Nanobody variants against the synaptotagmin-1 C2 domain

Target, a C2 domain of human synaptotagmin-1: KLGDICFSLRYVPTAGKLTVVILEAKNLKKMDVGGLSDPYVKIHLMQNGKRLKKKKTTIKKNTLNPYYNESFSFEVPFEQIQKVQVVVTVLDYDKIGKNDAIGKVFVGYNSTGAELRHWSDMLANPRRPIAQWH

Starting nanobody (VHH): QVQLVESGGGMVQPGGSLRLSCAASGFIFDIGRMSWVRRAPGKGPEWVSTISFDSSRKDYADSVKGRFTISRDNAKNTLYLQMNSLKPEDTALYYCAKEEYIEGEKHDYWGQGTQVTVSS

The site is a stretch of target β-sheet and its flanking loops. Initially, CDR1 touches target P129 and Y67, CDR2 covers the surface around target L23, E24 and Y67, and CDR3 runs along the target strand from N69 to S73. All structures and binding effects described here are computed, not measured.

Numbering is sequential along each chain and follows no antibody scheme. Residues belong to the binder unless marked as the target's. Each design is compared with the parent sequence, meaning the best one up to that point.

Variant R33H/S52K/F53K shows a large loss of predicted affinity. In the parent sequence, R33 rests on target Y67 and hydrogen bonds to the backbone of target Y68, S52 makes little contact, and F53 covers target C6, L23 and A131. A lysine probably suits that nonpolar patch poorly, but the variant cannot be placed reliably, and no single substitution can be blamed.

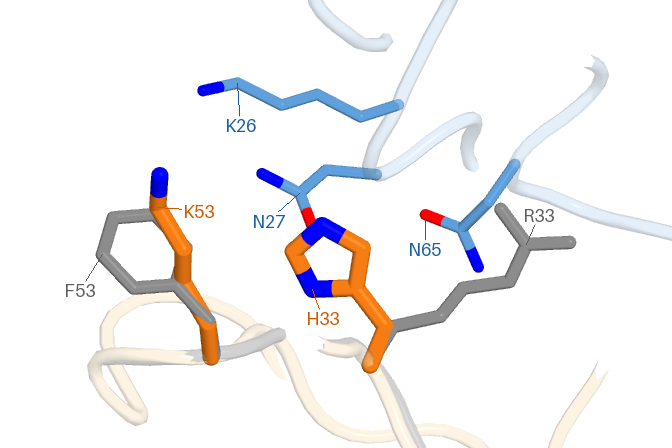
R33H and F53K near target K26, N27 and N65, with the parent binder laid onto the new pose (old side chains gray, new ones orange, target residues blue). These views use one predicted model apiece and draw its polar contacts as dashes; the text counts only contacts that most of the models share.

Taken as a set, I28L/R33V/E103I is predicted to strongly disfavor binding. It alters the residue lying against target P129, removes the arginine that reaches target Y67 and Y68, and takes away the charge that pairs with target K55. Losing those polar interactions is a plausible cause, although the new binding mode is too uncertain to inspect.

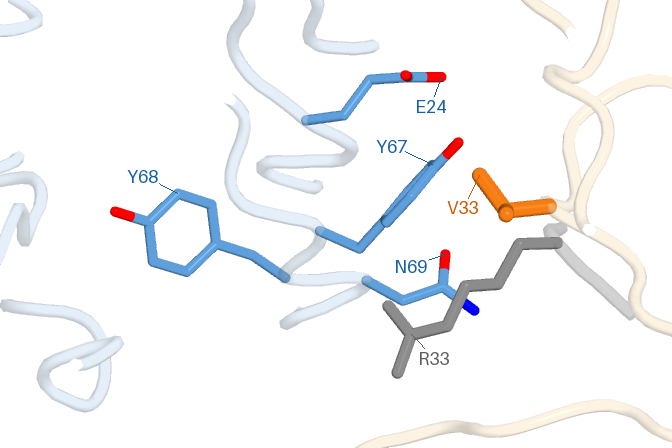
R33V beside target E24, Y67, Y68 and N69.

With I28F/S52N/E99F in place, the binder is expected to bind better, and this design becomes the parent sequence. Where I28 touched only target P129, the larger F28 also lies against target R10 and R128, whose side chains offer good surfaces for an aromatic ring. N52 gains a hydrogen bond to target E24, F99 keeps the backbone hydrogen bond to target N69, and F53 loses contact with target L23. This design alone cannot apportion the credit.

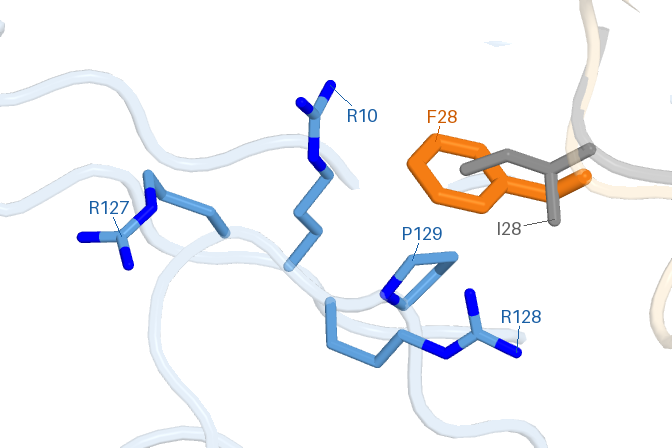
I28F among target R10, R127, R128 and P129.

The computed change in binding for the reversion N52S is essentially none, so N52 stays. Serine gives up the hydrogen bond to target E24, while F53 regains target L23 and E100 meets target N69. The earlier gain therefore seems to come from I28F, E99F or both.

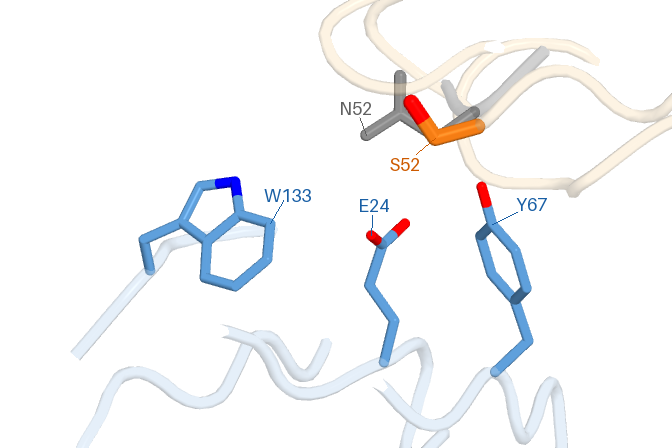
N52S near target E24, Y67 and W133.

With I31R in place, the binder is predicted to fall far short of the parent sequence. I31 sits against the ring of target P129, whereas the arginine variant finds no dependable pose. A long, positive side chain is probably a poor match for a nonpolar contact close to target R127 and R128.

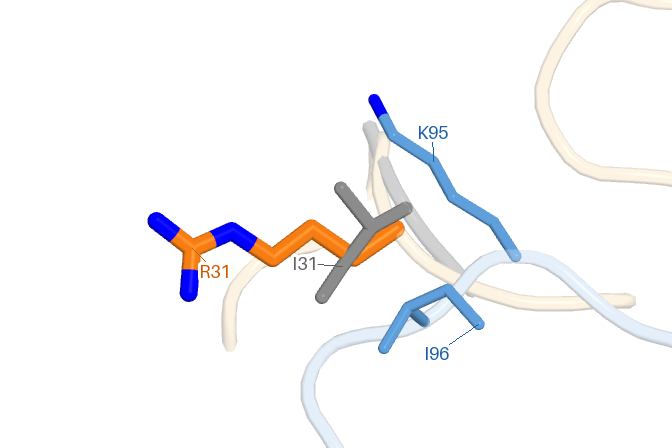
I31R near target K95 and I96, with the parent binder laid onto the new pose.

Predicted binding after Y101R is stronger, and the substitution is carried forward. Both residues lie against target T58 and E70 and form backbone-to-backbone hydrogen bonds with target N69 and S71, so the contacts do not explain the gain. A positive charge near target E70 may help, though no salt bridge is seen.

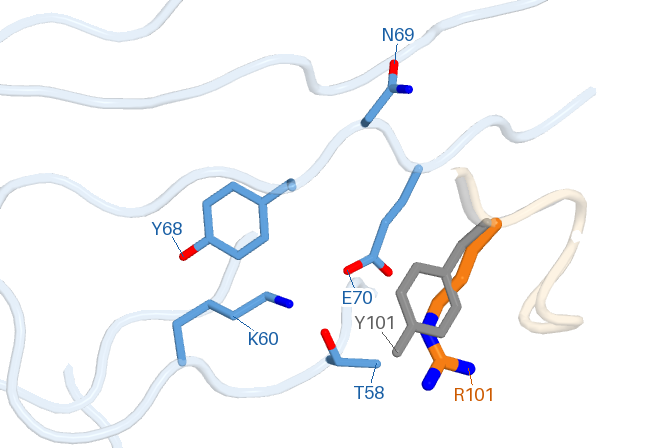
Y101R with target T58, K60, Y68, N69 and E70.

Variant I31L/R33M/S56M is on par with the parent sequence in predicted affinity and is not kept. L31 holds target P129 but loses target A131, M33 still rests on target Y67, and M56 has no steady contact where serine grazed target W133. N52 gains target Y67, while F28, F53 and D54 lose contact with target R10, A131 and W133, respectively. Unless opposing effects cancel, leucine at 31 and methionine at 33 appear to be adequate stand-ins.

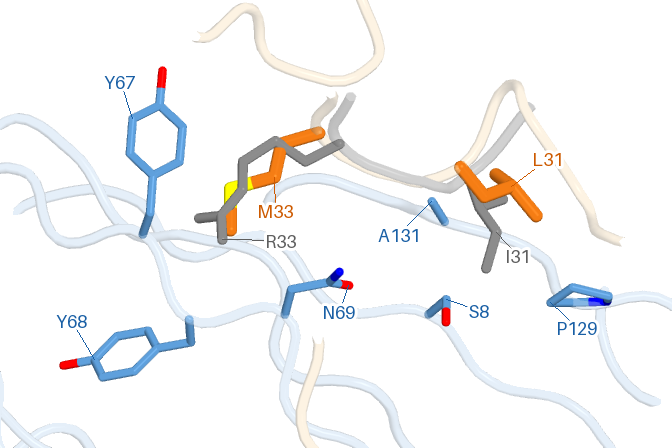
I31L and R33M with target S8, Y67, Y68, N69, P129 and A131.

Taken on its own, R101K appears to disfavor modelled binding. Lysine keeps the charge, the packing and the backbone hydrogen bonds. Elsewhere, I102 gains contact with target S71 and R57 stops packing against target N65. These shifts offer no clear explanation, but charge alone seems insufficient at 101, and arginine's broad, flat guanidinium group may fit better.

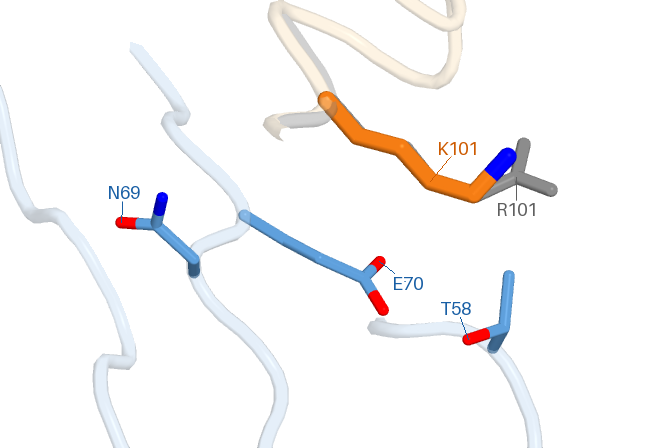
R101K beside target T58, N69 and E70.

With F53P in place, the binder is expected to bind far worse. The ring covering target C6, L23 and A131 is gone, and no reliable complex emerges. Proline also restricts the backbone and lacks an amide hydrogen, so a distorted CDR2 may matter more than the lost packing.

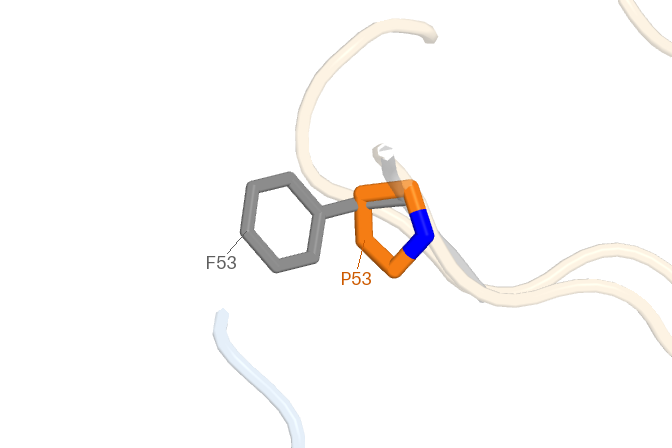
F53P with the parent binder laid onto the new pose and no target residue close enough to draw.

The computed change in binding for I31F is a large decrease. Phenylalanine keeps target P129 and A131 and adds target I130. However, F28 shifts from target R10 to target R128, and R57 no longer packs against target N65. The ring may be too bulky here, gaining a local contact while unsettling the wider fit.

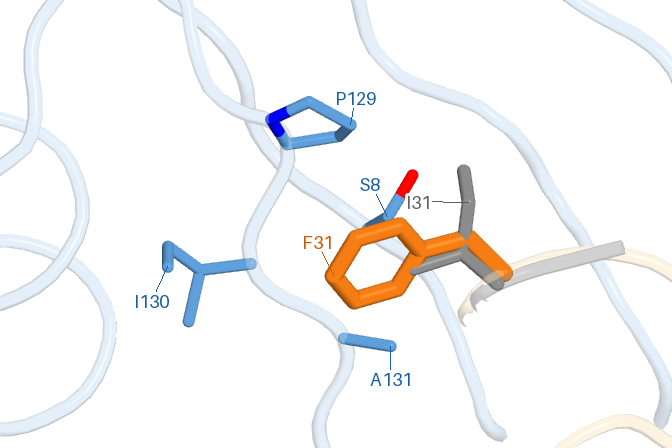
I31F against target S8, P129, I130 and A131.

With I31L/R57L/F99Q in place, the binder is predicted to underperform the parent sequence by a wide margin. L31 and Q99 retain their predecessors' contacts. R57 had a salt bridge to target E24 and hydrogen bonds to target N65 and Y67, whereas L57 only brushes target E24. D59 also loses its hydrogen bond to target Y67, and F53 and E103 lose some packing. R57L is the likeliest cause, although it is not isolated here.

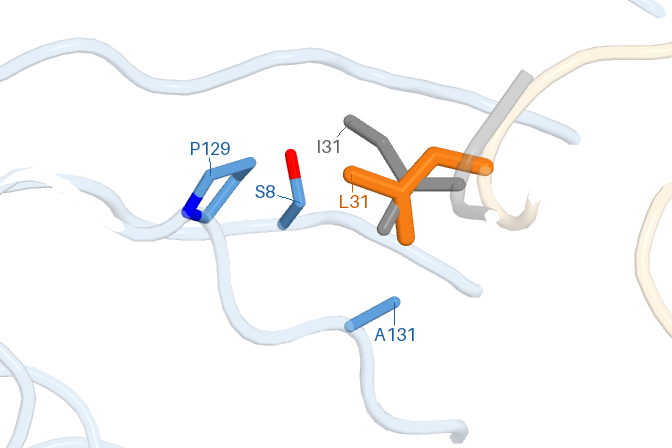
I31L near target S8, P129 and A131.

Predicted binding after F53H is stronger, and H53 joins the parent sequence. Phenylalanine packed against target C6, L23 and A131, while histidine only skims these and target E24 and W133. The contacts do not account for the improvement. One possibility is that a smaller, more polar ring is more comfortable where the nonpolar patch borders target E24.

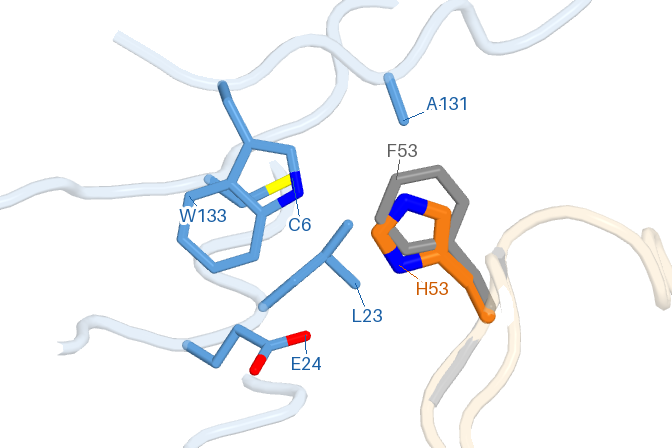
F53H with target C6, L23, E24, A131 and W133.

Variant D30R/R57V/E103Y shows a steep loss of predicted affinity. Each substitution removes a salt bridge partner: D30 pairs with target R128, R57 with target E24, and E103 with target K55. Arginine at 30 could also repel target R128. Lost charge complementarity is a reasonable inference, but there is no trustworthy pose to confirm it.

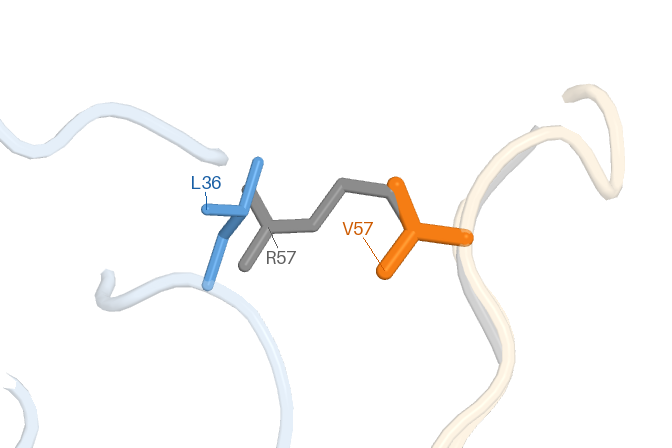
R57V near target L36, with the parent binder laid onto the new pose.

By itself, E103S is predicted to disfavor binding. Serine preserves the backbone pairing with target S71 but loses the salt bridge to target K55, the packing against target F72 and the hydrogen bond to the backbone of target S73. New contacts from F28 to target R128 and from E100 to target N69 apparently do not make up for the glutamate.

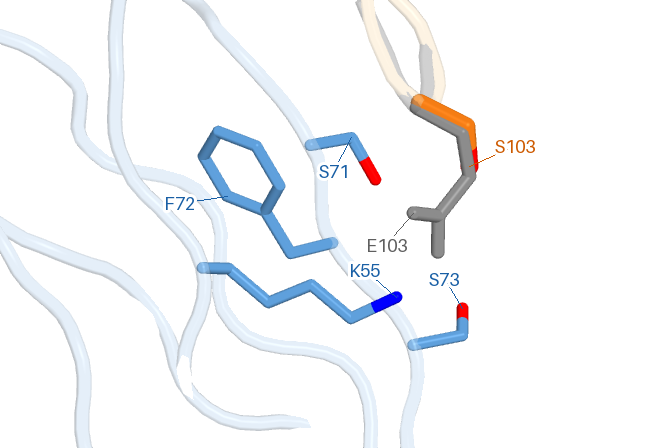
E103S beside target K55, S71, F72 and S73.

With N52H in place, the binder is expected to bind much worse. Histidine keeps the interactions with target E24 and adds packing and a hydrogen bond with target Y67. Yet the salt bridges from R57 to target E24 and from D30 to target R128 both disappear. Since serine and asparagine are both tolerated, the larger ring may be crowding R57 away from its partner.

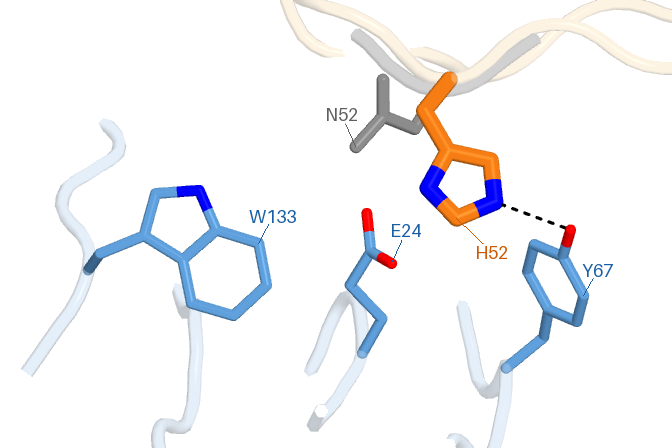
N52H near target E24, Y67 and W133.

The computed change in binding for N52I/R57N/R101H is a sharp decrease. Isoleucine cannot supply the side-chain hydrogen bond to target E24, asparagine cannot form a salt bridge with it, and histidine lacks arginine's reach beside target E70. The variant's placement is uncertain, and these effects cannot be separated.

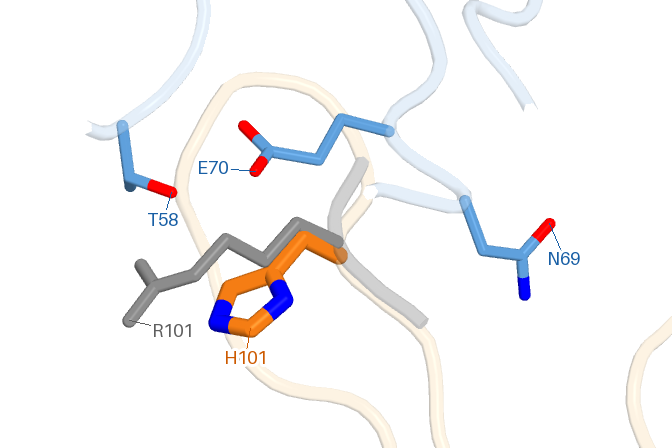
R101H with target T58, N69 and E70.

With R57I in place, the binder is predicted to underperform the parent sequence. Arginine pairs with target E24 and hydrogen bonds to target Y67 and the backbone of target A25 and N65. Isoleucine merely grazes target E24, K26 and W133. D30 also loses its salt bridge, and E103 its contact with target F72. This single substitution supports the idea that position 57 needs a long, charged hydrogen bond donor.

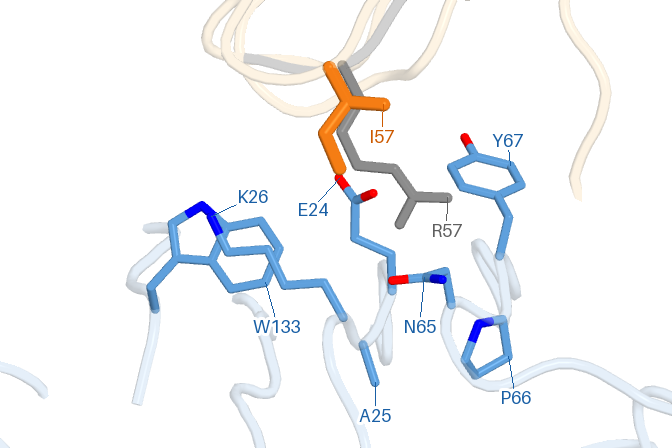
R57I among target E24, A25, K26, N65, Y67 and W133.

Predicted binding after E103W is far weaker. Tryptophan keeps the backbone pairing with target S71 and lies against target K55 and S73, but glutamate's salt bridge, its hydrogen bond to target S73 and its packing with target F72 are lost. F28 gains contact with target R128 as D30 loses its salt bridge there. The drop exceeds that for serine, suggesting that bulk adds to the cost of losing the charge.

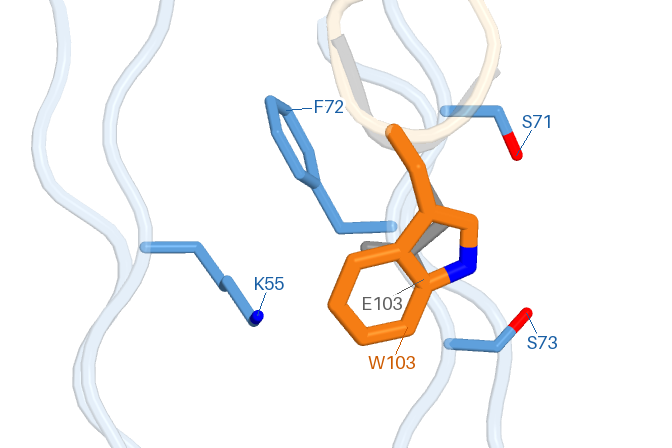
E103W beside target K55, S71, F72 and S73.

The best design overall is I28F/S52N/F53H/E99F/Y101R, which has a confidently modelled interface and is predicted to bind far better than the starting nanobody.

Its sequence: QVQLVESGGGMVQPGGSLRLSCAASGFFFDIGRMSWVRRAPGKGPEWVSTINHDSSRKDYADSVKGRFTISRDNAKNTLYLQMNSLKPEDTALYYCAKFERIEGEKHDYWGQGTQVTVSS

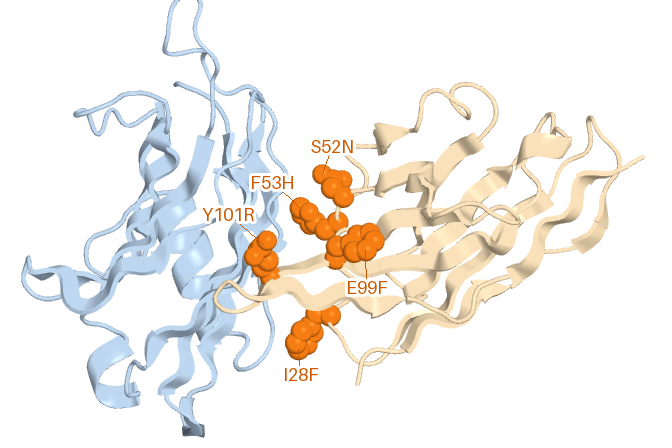
The whole final complex, with the target pale blue, the binder pale orange and side chains that differ from the start as orange spheres.

The predictions favor a binder that pairs its CDR3 backbone with target N69 and S71 and matches the surrounding charges. R57 facing target E24 and E103 facing target K55 are the best-supported anchors. Arginine is preferred over tyrosine or lysine at 101. D30, D54 and D59 add polar contacts with target R128, W133 and Y67, respectively, though none is tested alone.

Around target P129, the predictions favor a medium aliphatic residue at 31 and are consistent with phenylalanine at 28, whose benefit is not separated from that of F99. They also favor histidine at 53, a small polar residue at 52 and, more tentatively, a long side chain at 33 against target Y67. They disfavor arginine or phenylalanine at 31, histidine at 52, proline at 53 and uncharged replacements at 57 or 103, even where the new side chain adds contacts of its own.